# Side-chain requirements of a nanobody directed at 4-hydroxybenzoyl-CoA thioesterase

The starting design is a 113-residue nanobody (VHH) that sits across several strands and an adjoining loop of 4-hydroxybenzoyl-CoA thioesterase from Verrucomicrobiota. However plausible, the structures and binding effects described here are computed, not measured.

Target sequence: MEVSDRCRISTDIRVMYFDTDAGGVVHNIVYLRFIETARTLLAMNMGMSFEEIKRTQIHPVVVRTEIDYKRPAVLGDIVVVNGWLAETTPARFWVEFEIVRPSDSTLLVKCRQSLALVQMPAGKLIRLPEGFPENFVMPAA

Starting design: EVQLVESGGGVVQPGGSLRLSCVASRILSGSDRMAWYRQTPGNQRDWLATILRFGKAVYADSVKGRFTVSRDNAKNTVYLQMNSLRPEDTALYYCRDSDDGYWGQGTLVTVSS

Predicted structure:
Amino acid sequence: MEVSDRCRISTDIRVMYFDTDAGGVVHNIVYLRFIETARTLLAMNMGMSFEEIKRTQIHPVVVRTEIDYKRPAVLGDIVVVNGWLAETTPARFWVEFEIVRPSDSTLLVKCRQSLALVQMPAGKLIRLPEGFPENFVMPAA
Amino acid sequence: EVQLVESGGGVVQPGGSLRLSCVASRILSGSDRMAWYRQTPGNQRDWLATILRFGKAVYADSVKGRFTVSRDNAKNTVYLQMNSLRPEDTALYYCRDSDDGYWGQGTLVTVSS
């Protein structure tokens, strides 16, 4: 599969005490924070910077999350979150994520999220602009 | 079924370089994590490096800065470029497909004067 550089991201996360339960195992909800970190960086790479979102008032919002917990991360692990734009339709886009522990090359988590664009402050769903993600700028209402 | 064949091992002087190859019997696109390990007699295999989806590589501290992993998907091949070799790098080197857990046969690297 060929995914352009602006539509993919890879980021390292070190598992800290606050990520884990008493047994040193990452809590299942914490993986969504790792994914949100990667999703934020991916959005920025695609042109949806904090500044552009503020300027346009167009926000990407998660509509659905599908997540498979395959193996746990533990305290002190370095994990890599790979994220990429997998699919677009006129109204939605899908991003996929993998969380991997490189030191034993183990796949820990797979995740797929669907997103929509919302025009604030009204909260109205909008169609993806033509040429998304290259064209994040919307025509004037 | 995936078969992995390592090659490129040999005898090299300290400070020298070698490039190891790991050729897979079929396309590795579904197996997006490939790793290199080495083993000395009487010891467990040591992890050296992993190449992930989109080409990100992660290295063990013992080889960071000296070894580089890369891949050529057109040739179904993963490489390990080893520079500034030291006698303690003498080992049998293996590649592994971590999605399927397959190992190659290994290729011997000897670093000696």

Numbering is sequential along each chain and follows no antibody scheme. Residues belong to the binder unless marked as the target's.

CDR2 supplies much of the interface. Arg53 and Lys56 form salt bridges with target Glu98 and Asp12, respectively. Phe54 lies against target Val3, Arg8 and Trp84, and Leu52 against target Val80 and Val100. Thr50, Val58 and framework Trp47 gather around target Pro102, while Arg33 of CDR1 and Ser98 of CDR3 reach target Ser105. Each design is built on, and compared with, the best so far, termed the incumbent.

## 1. p.Arg53Val

Against the starting design, p.Arg53Val is predicted to bind far worse. Arg53 rests on target Trp84 and pairs with target Glu98, whereas the variant has no reliable pose. Short, uncharged valine probably cannot replace either interaction.

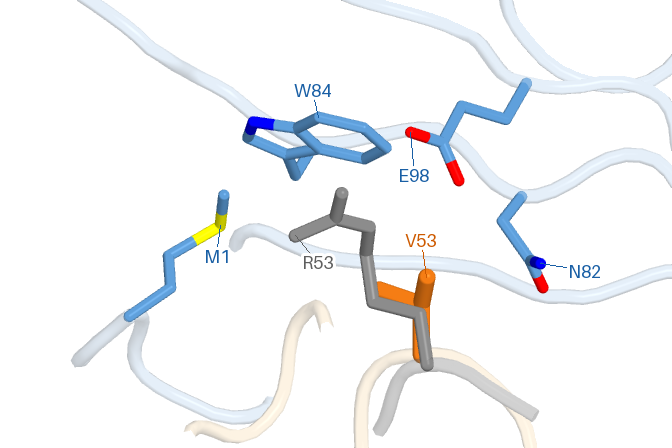
The p.Arg53Val swap, with the old side chain in gray, the new in orange, and target Asn82, Trp84 and Glu98 in blue. Here and below, any dashes link polar atoms that lie close in one sampled model; the text counts only contacts that most of the models share.

## 2. p.Phe54Ile/p.Lys56His

Introducing p.Phe54Ile/p.Lys56His brings a steep decline in predicted binding. These CDR2 swaps remove the ring lying on target Trp84 and the amine paired with target Asp12, and no dependable pose emerges. Either loss could be responsible.

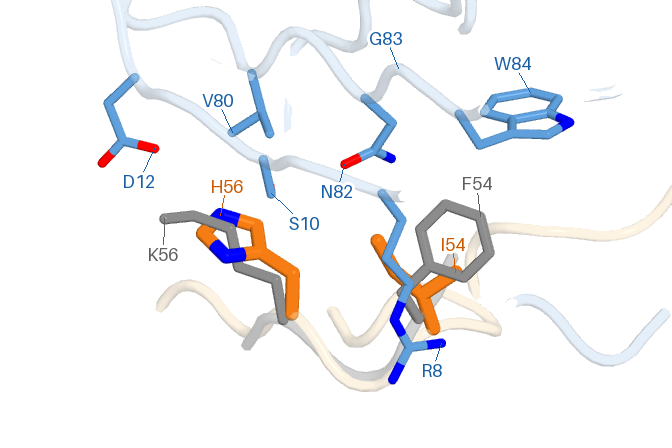
The p.Phe54Ile/p.Lys56His variant laid onto the earlier pose, near target Arg8, Asp12, Val80 and Trp84.

## 3. p.Ser98Gly

The effect of p.Ser98Gly is to raise predicted affinity. Ser98 in CDR3 hydrogen-bonds to target Ser105 and rests against it, while glycine only grazes it. The lost contact does not explain the gain, though glycine may relieve crowding or let the backbone relax. This design becomes the incumbent.

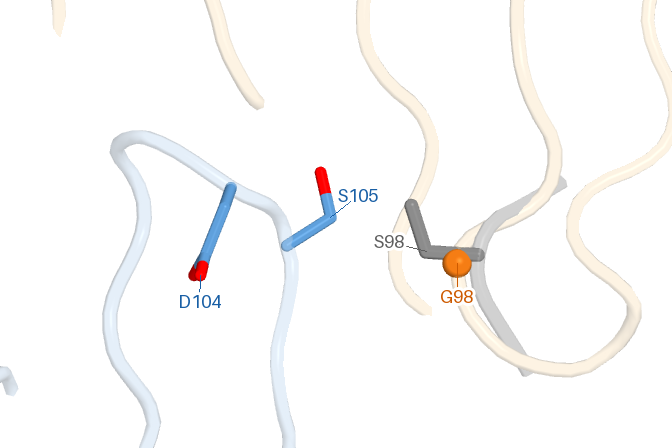
The p.Ser98Gly swap beside target Asp104 and Ser105.

## 4. p.Arg53Tyr

With p.Arg53Tyr in place, the binder is predicted to fall far short of the incumbent. Arginine's contacts with target Trp84 and Glu98 give way to an uncertain pose. Tyrosine offers bulk without positive charge, which suggests that size alone is insufficient here.

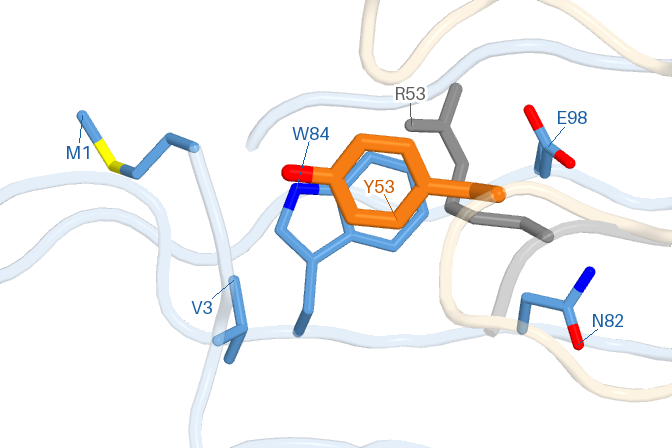
The p.Arg53Tyr swap near target Asn82, Trp84 and Glu98.

## 5. p.Val58Leu

Relative to the incumbent, p.Val58Leu is computed to bind far worse. Val58 in CDR2 meets target Pro102, but the leucine variant cannot be placed with confidence. Both residues are hydrophobic, so leucine's extra length or different branching is the likely difficulty.

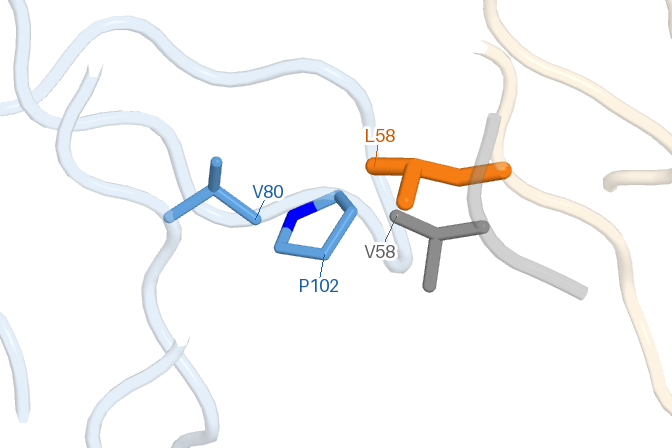
The p.Val58Leu swap beside target Val80 and Pro102.

## 6. p.Ala35His

Introducing p.Ala35His produces a large decline in modelled binding. Like alanine, histidine at this CDR1 position scarcely reaches target Ser105, yet the binder shifts. Trp47 loses its hold on target Pro102 and Ser103, and Asp32 approaches the like-charged target Glu98. Thr50 gains contact with target Ser105 and Phe54 with target Asn82, apparently too little to offset the displacement.

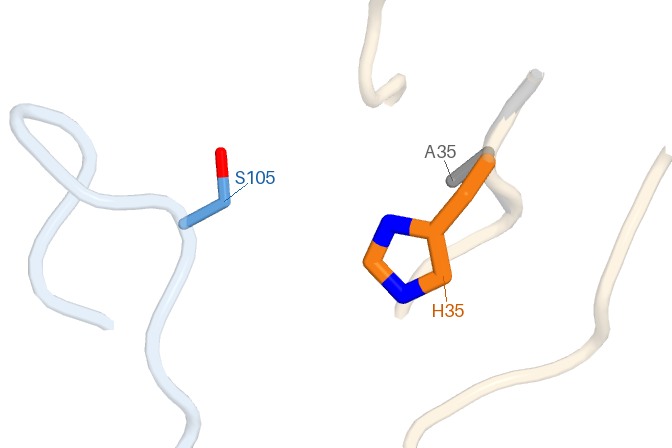
The p.Ala35His swap near target Ser105, with the old binder laid onto the new pose.

## 7. p.Arg33Thr/p.Arg53Leu

The effect of p.Arg33Thr/p.Arg53Leu is to lower predicted affinity sharply. In the incumbent, Arg33 spans target Val100, Ser105, Thr106 and Leu107, and Arg53 pairs with target Glu98. The variant has no trustworthy pose. Losing that salt bridge may suffice, although the threonine's share is unknown.

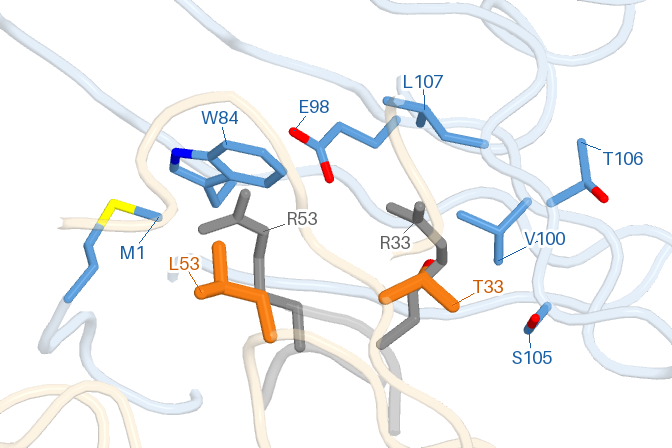
The p.Arg33Thr/p.Arg53Leu swaps near target Trp84, Glu98, Val100 and Leu107.

## 8. p.Thr50Tyr

With p.Thr50Tyr in place, the binder is expected to underperform the incumbent by a wide margin. Thr50 in CDR2 touches target Pro102 and hydrogen-bonds to its backbone, whereas tyrosine leaves the pose unresolved. Its hydroxyl lies beyond a bulky ring, probably too far out for so close an approach.

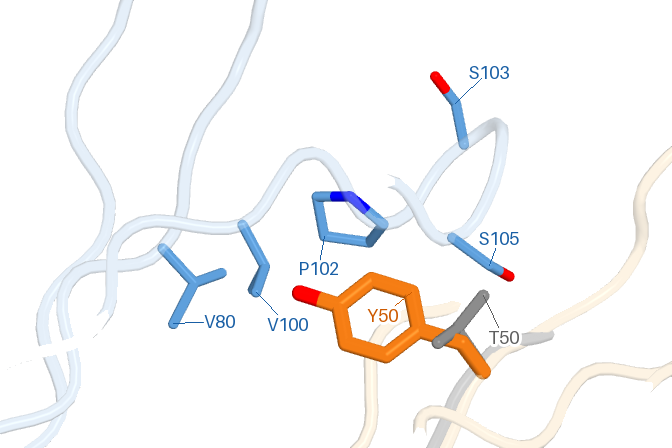
The p.Thr50Tyr variant laid onto the earlier pose, near target Val100, Pro102 and Ser103.

## 9. p.Arg33Asn

Against the incumbent, p.Arg33Asn is predicted to be roughly equivalent. Asparagine keeps contact with target Val100 but gives up target Ser105, Thr106 and Leu107, including a backbone hydrogen bond. New contacts may compensate: Tyr37 bonds to the backbone of target Asp104, Thr50 meets target Ser105, and Asp99 meets target Leu107. The swap is not carried forward.

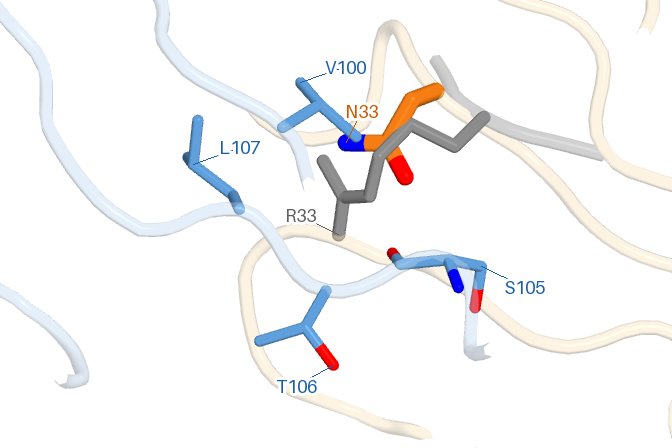
The p.Arg33Asn swap beside target Val100, Ser105, Thr106 and Leu107.

## 10. p.Arg33Leu/p.Arg53Phe

Introducing p.Arg33Leu/p.Arg53Phe gives a severe drop in predicted binding. No convincing pose remains, and these hydrophobic side chains can reproduce neither Arg33's hydrogen bond to target Ser105 nor Arg53's salt bridge to target Glu98. The single swaps make position 53 the likelier cause, without clearing Leu33.

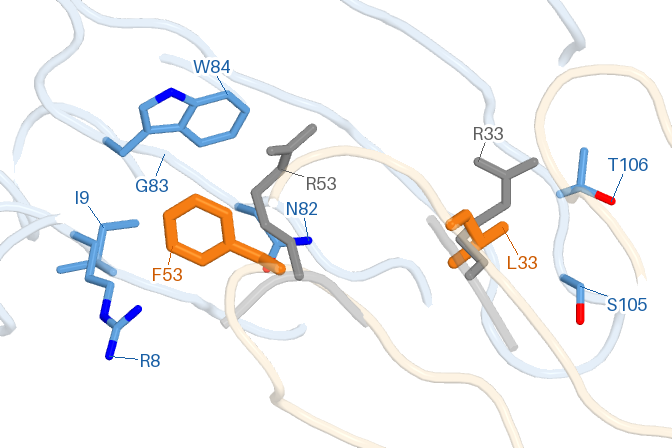
The p.Arg33Leu/p.Arg53Phe swaps near target Arg8, Trp84, Ser105 and Thr106.

## 11. p.Gly30Glu

The p.Gly30Glu swap raises the binder's computed affinity. Neither residue at this CDR1 position makes lasting contact with the target. Elsewhere, framework Tyr37 gains a hydrogen bond to the backbone of target Ser103, and Arg53 loses its packing against target Glu98 while keeping the salt bridge. The benefit seems indirect, perhaps through a less flexible loop. Glu30 joins Gly98 in the incumbent.

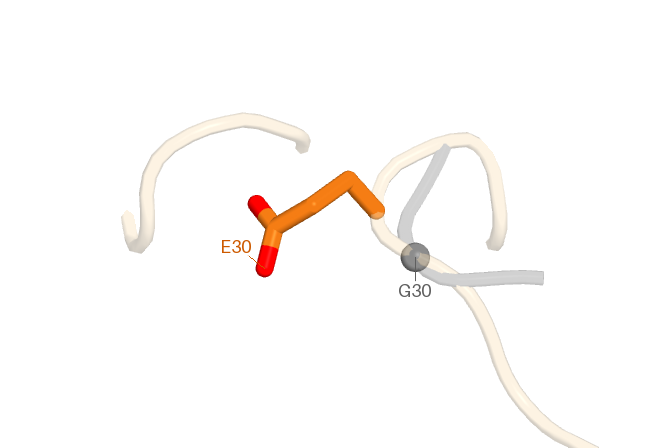
The p.Gly30Glu swap, with no target residue close enough to draw.

## 12. p.Arg53Lys/p.Val58Leu

With p.Arg53Lys/p.Val58Leu in place, the binder is predicted to trail far behind the incumbent. Lys53 preserves both the contact with target Trp84 and the salt bridge to target Glu98, and Leu58 reaches target Val80 as well as Pro102. These contacts leave the decline unexplained. Because p.Val58Leu is already damaging alone, lysine cannot be judged separately.

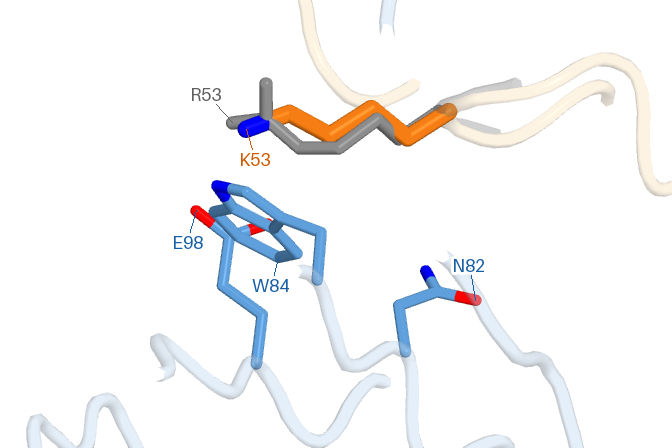
The p.Arg53Lys swap beside target Asn82, Trp84 and Glu98.

## 13. p.Asp99Thr/p.Gly101Asp

Compared with the incumbent, p.Asp99Thr/p.Gly101Asp is predicted to bind better. Neither CDR3 position steadily engages the target before or after, but nearby Arg96 gains a hydrogen bond to the backbone of target Asp104. Moving the negative charge along the loop may reorient that arginine. Neither swap can be credited alone, and both pass into the incumbent.

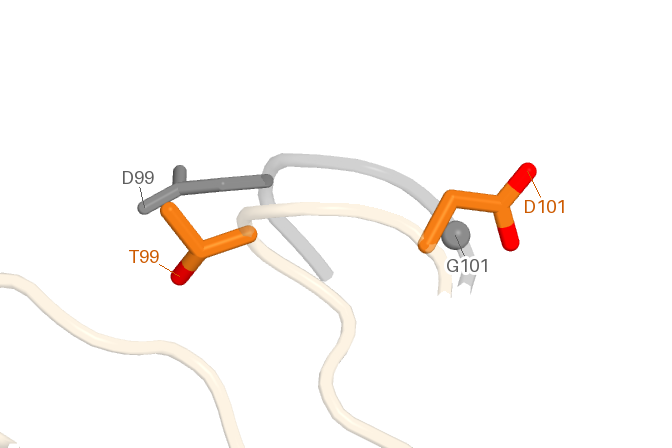
The p.Asp99Thr/p.Gly101Asp swaps, with no target residue near enough to show.

## 14. p.Ser29Thr

Introducing p.Ser29Thr yields no appreciable shift in predicted binding. Neither side chain at this CDR1 position holds a contact with the target, so the added methyl group probably has little to act on. The incumbent keeps Ser29.

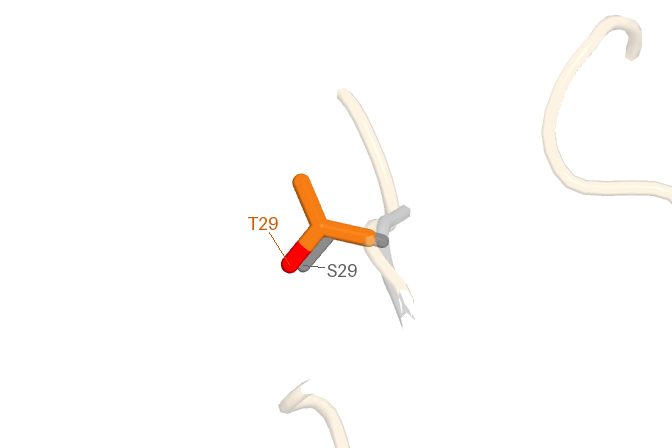
The p.Ser29Thr swap, with no target residue within drawing range.

## 15. p.Phe54Leu

The effect of p.Phe54Leu is to lower modelled affinity greatly. Leucine still meets target Arg8 and Trp84 but exchanges target Val3 for Asn82. A flat aromatic ring plausibly fits the tryptophan and arginine surfaces better than a branched aliphatic group does.

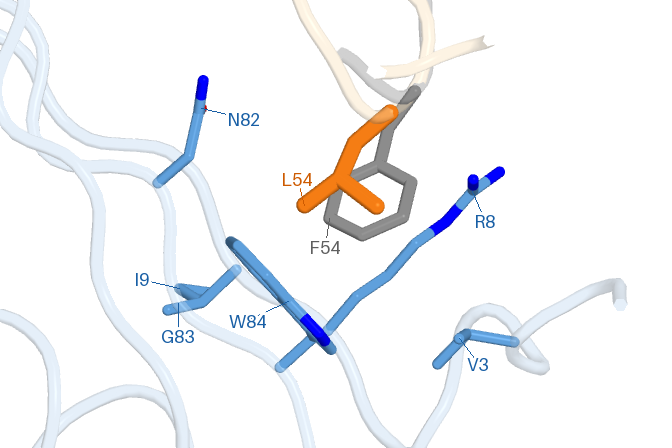
The p.Phe54Leu swap among target Val3, Arg8, Asn82 and Trp84.

## 16. p.Ala35Arg

With p.Ala35Arg in place, predicted binding is far weaker than the incumbent's. Where alanine only brushes target Ser105, arginine contacts and hydrogen-bonds to both that residue and the backbone of target Asp104. However, Tyr37 and Trp47 lose their bonds to the target backbone, and Arg33 leaves target Leu107. As with histidine, bulk here seems to cost more among neighbouring contacts than it adds.

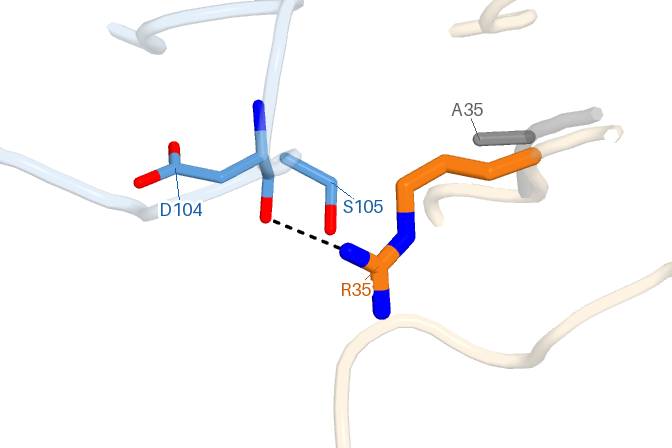
The p.Ala35Arg swap beside target Asp104 and Ser105.

## 17. p.Arg33Tyr/p.Gly98Asp

Against the incumbent, p.Arg33Tyr/p.Gly98Asp is computed to bind far worse. Tyr33 retains target Val100 and Leu107 and hydrogen-bonds to target Glu98, but lacks arginine's bond to target Ser105. Asp98 now presses on that serine, and Tyr37 loses its bond to target Ser103. Renewed crowding at position 98 would fit the earlier glycine result, though the two swaps are not separated.

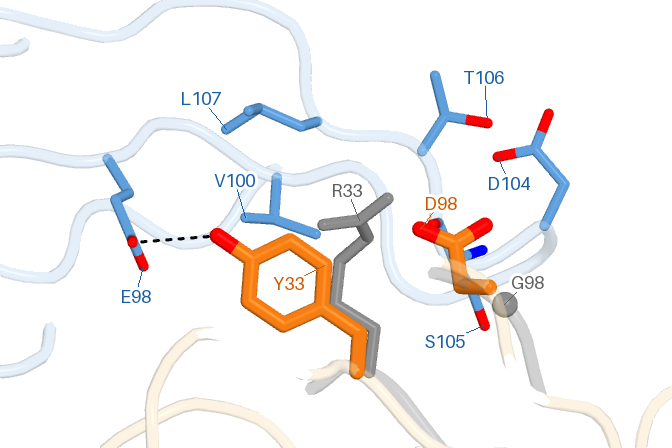
The p.Arg33Tyr/p.Gly98Asp swaps near target Glu98, Val100, Ser105 and Leu107.

## 18. p.Phe54Lys

Introducing p.Phe54Lys causes a large fall in expected binding. The ring's contacts with target Val3, Arg8 and Trp84 give way to an unreliable pose. As with leucine, loss of the aromatic face is a likely cause, and lysine may also repel target Arg8.

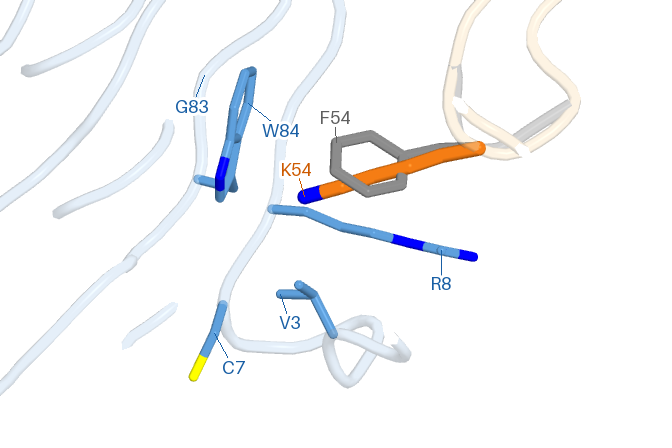
The p.Phe54Lys variant laid onto the earlier pose, near target Val3, Arg8 and Trp84.

## The final design and what the target favors

The best design is design 13, which carries p.Gly30Glu/p.Ser98Gly/p.Asp99Thr/p.Gly101Asp. It is predicted to bind far better than the start, and its interface is modelled with confidence.

Final design: EVQLVESGGGVVQPGGSLRLSCVASRILSESDRMAWYRQTPGNQRDWLATILRFGKAVYADSVKGRFTVSRDNAKNTVYLQMNSLRPEDTALYYCRDGTDDYWGQGTLVTVSS

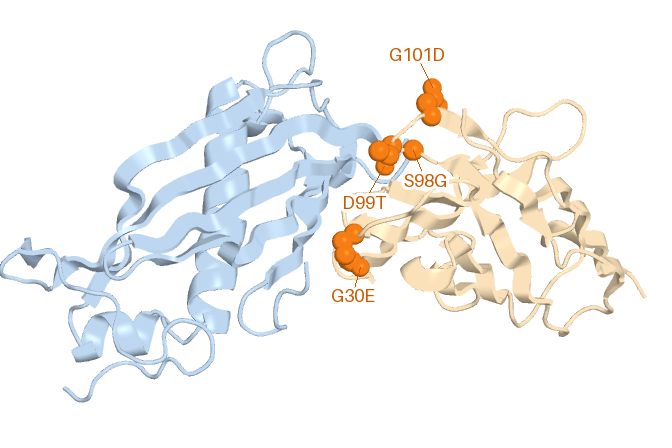
The final complex, with the target in pale blue, the binder in pale orange, and side chains that differ from the start as orange spheres.

The predictions favor leaving CDR2 intact. Over the strands, they prefer a long, positive side chain at 53 for target Glu98 and Trp84, with arginine the supported choice, and phenylalanine at 54. Hydrophobic Leu52 and positive Lys56 complete this patch, although neither is tested alone. Around target Pro102, they favor compact Thr50 and Val58 alongside Trp47. Position 33 accepts either arginine or asparagine.

The target loop from Pro102 onward, together with target Ser105, offers backbone hydrogen bonds, which Trp47, Thr50, Tyr37, Arg96 and Arg33 take up. Small residues nearby, Ala35 and Gly98, appear to leave room for them, while Glu30 and the Thr99/Asp101 pair seem to help indirectly. The predictions argue against added bulk at 35, 50 or 58, a neutral residue at 53, loss of the ring at 54, and new contacts that cost Trp47 its hold on the target loop.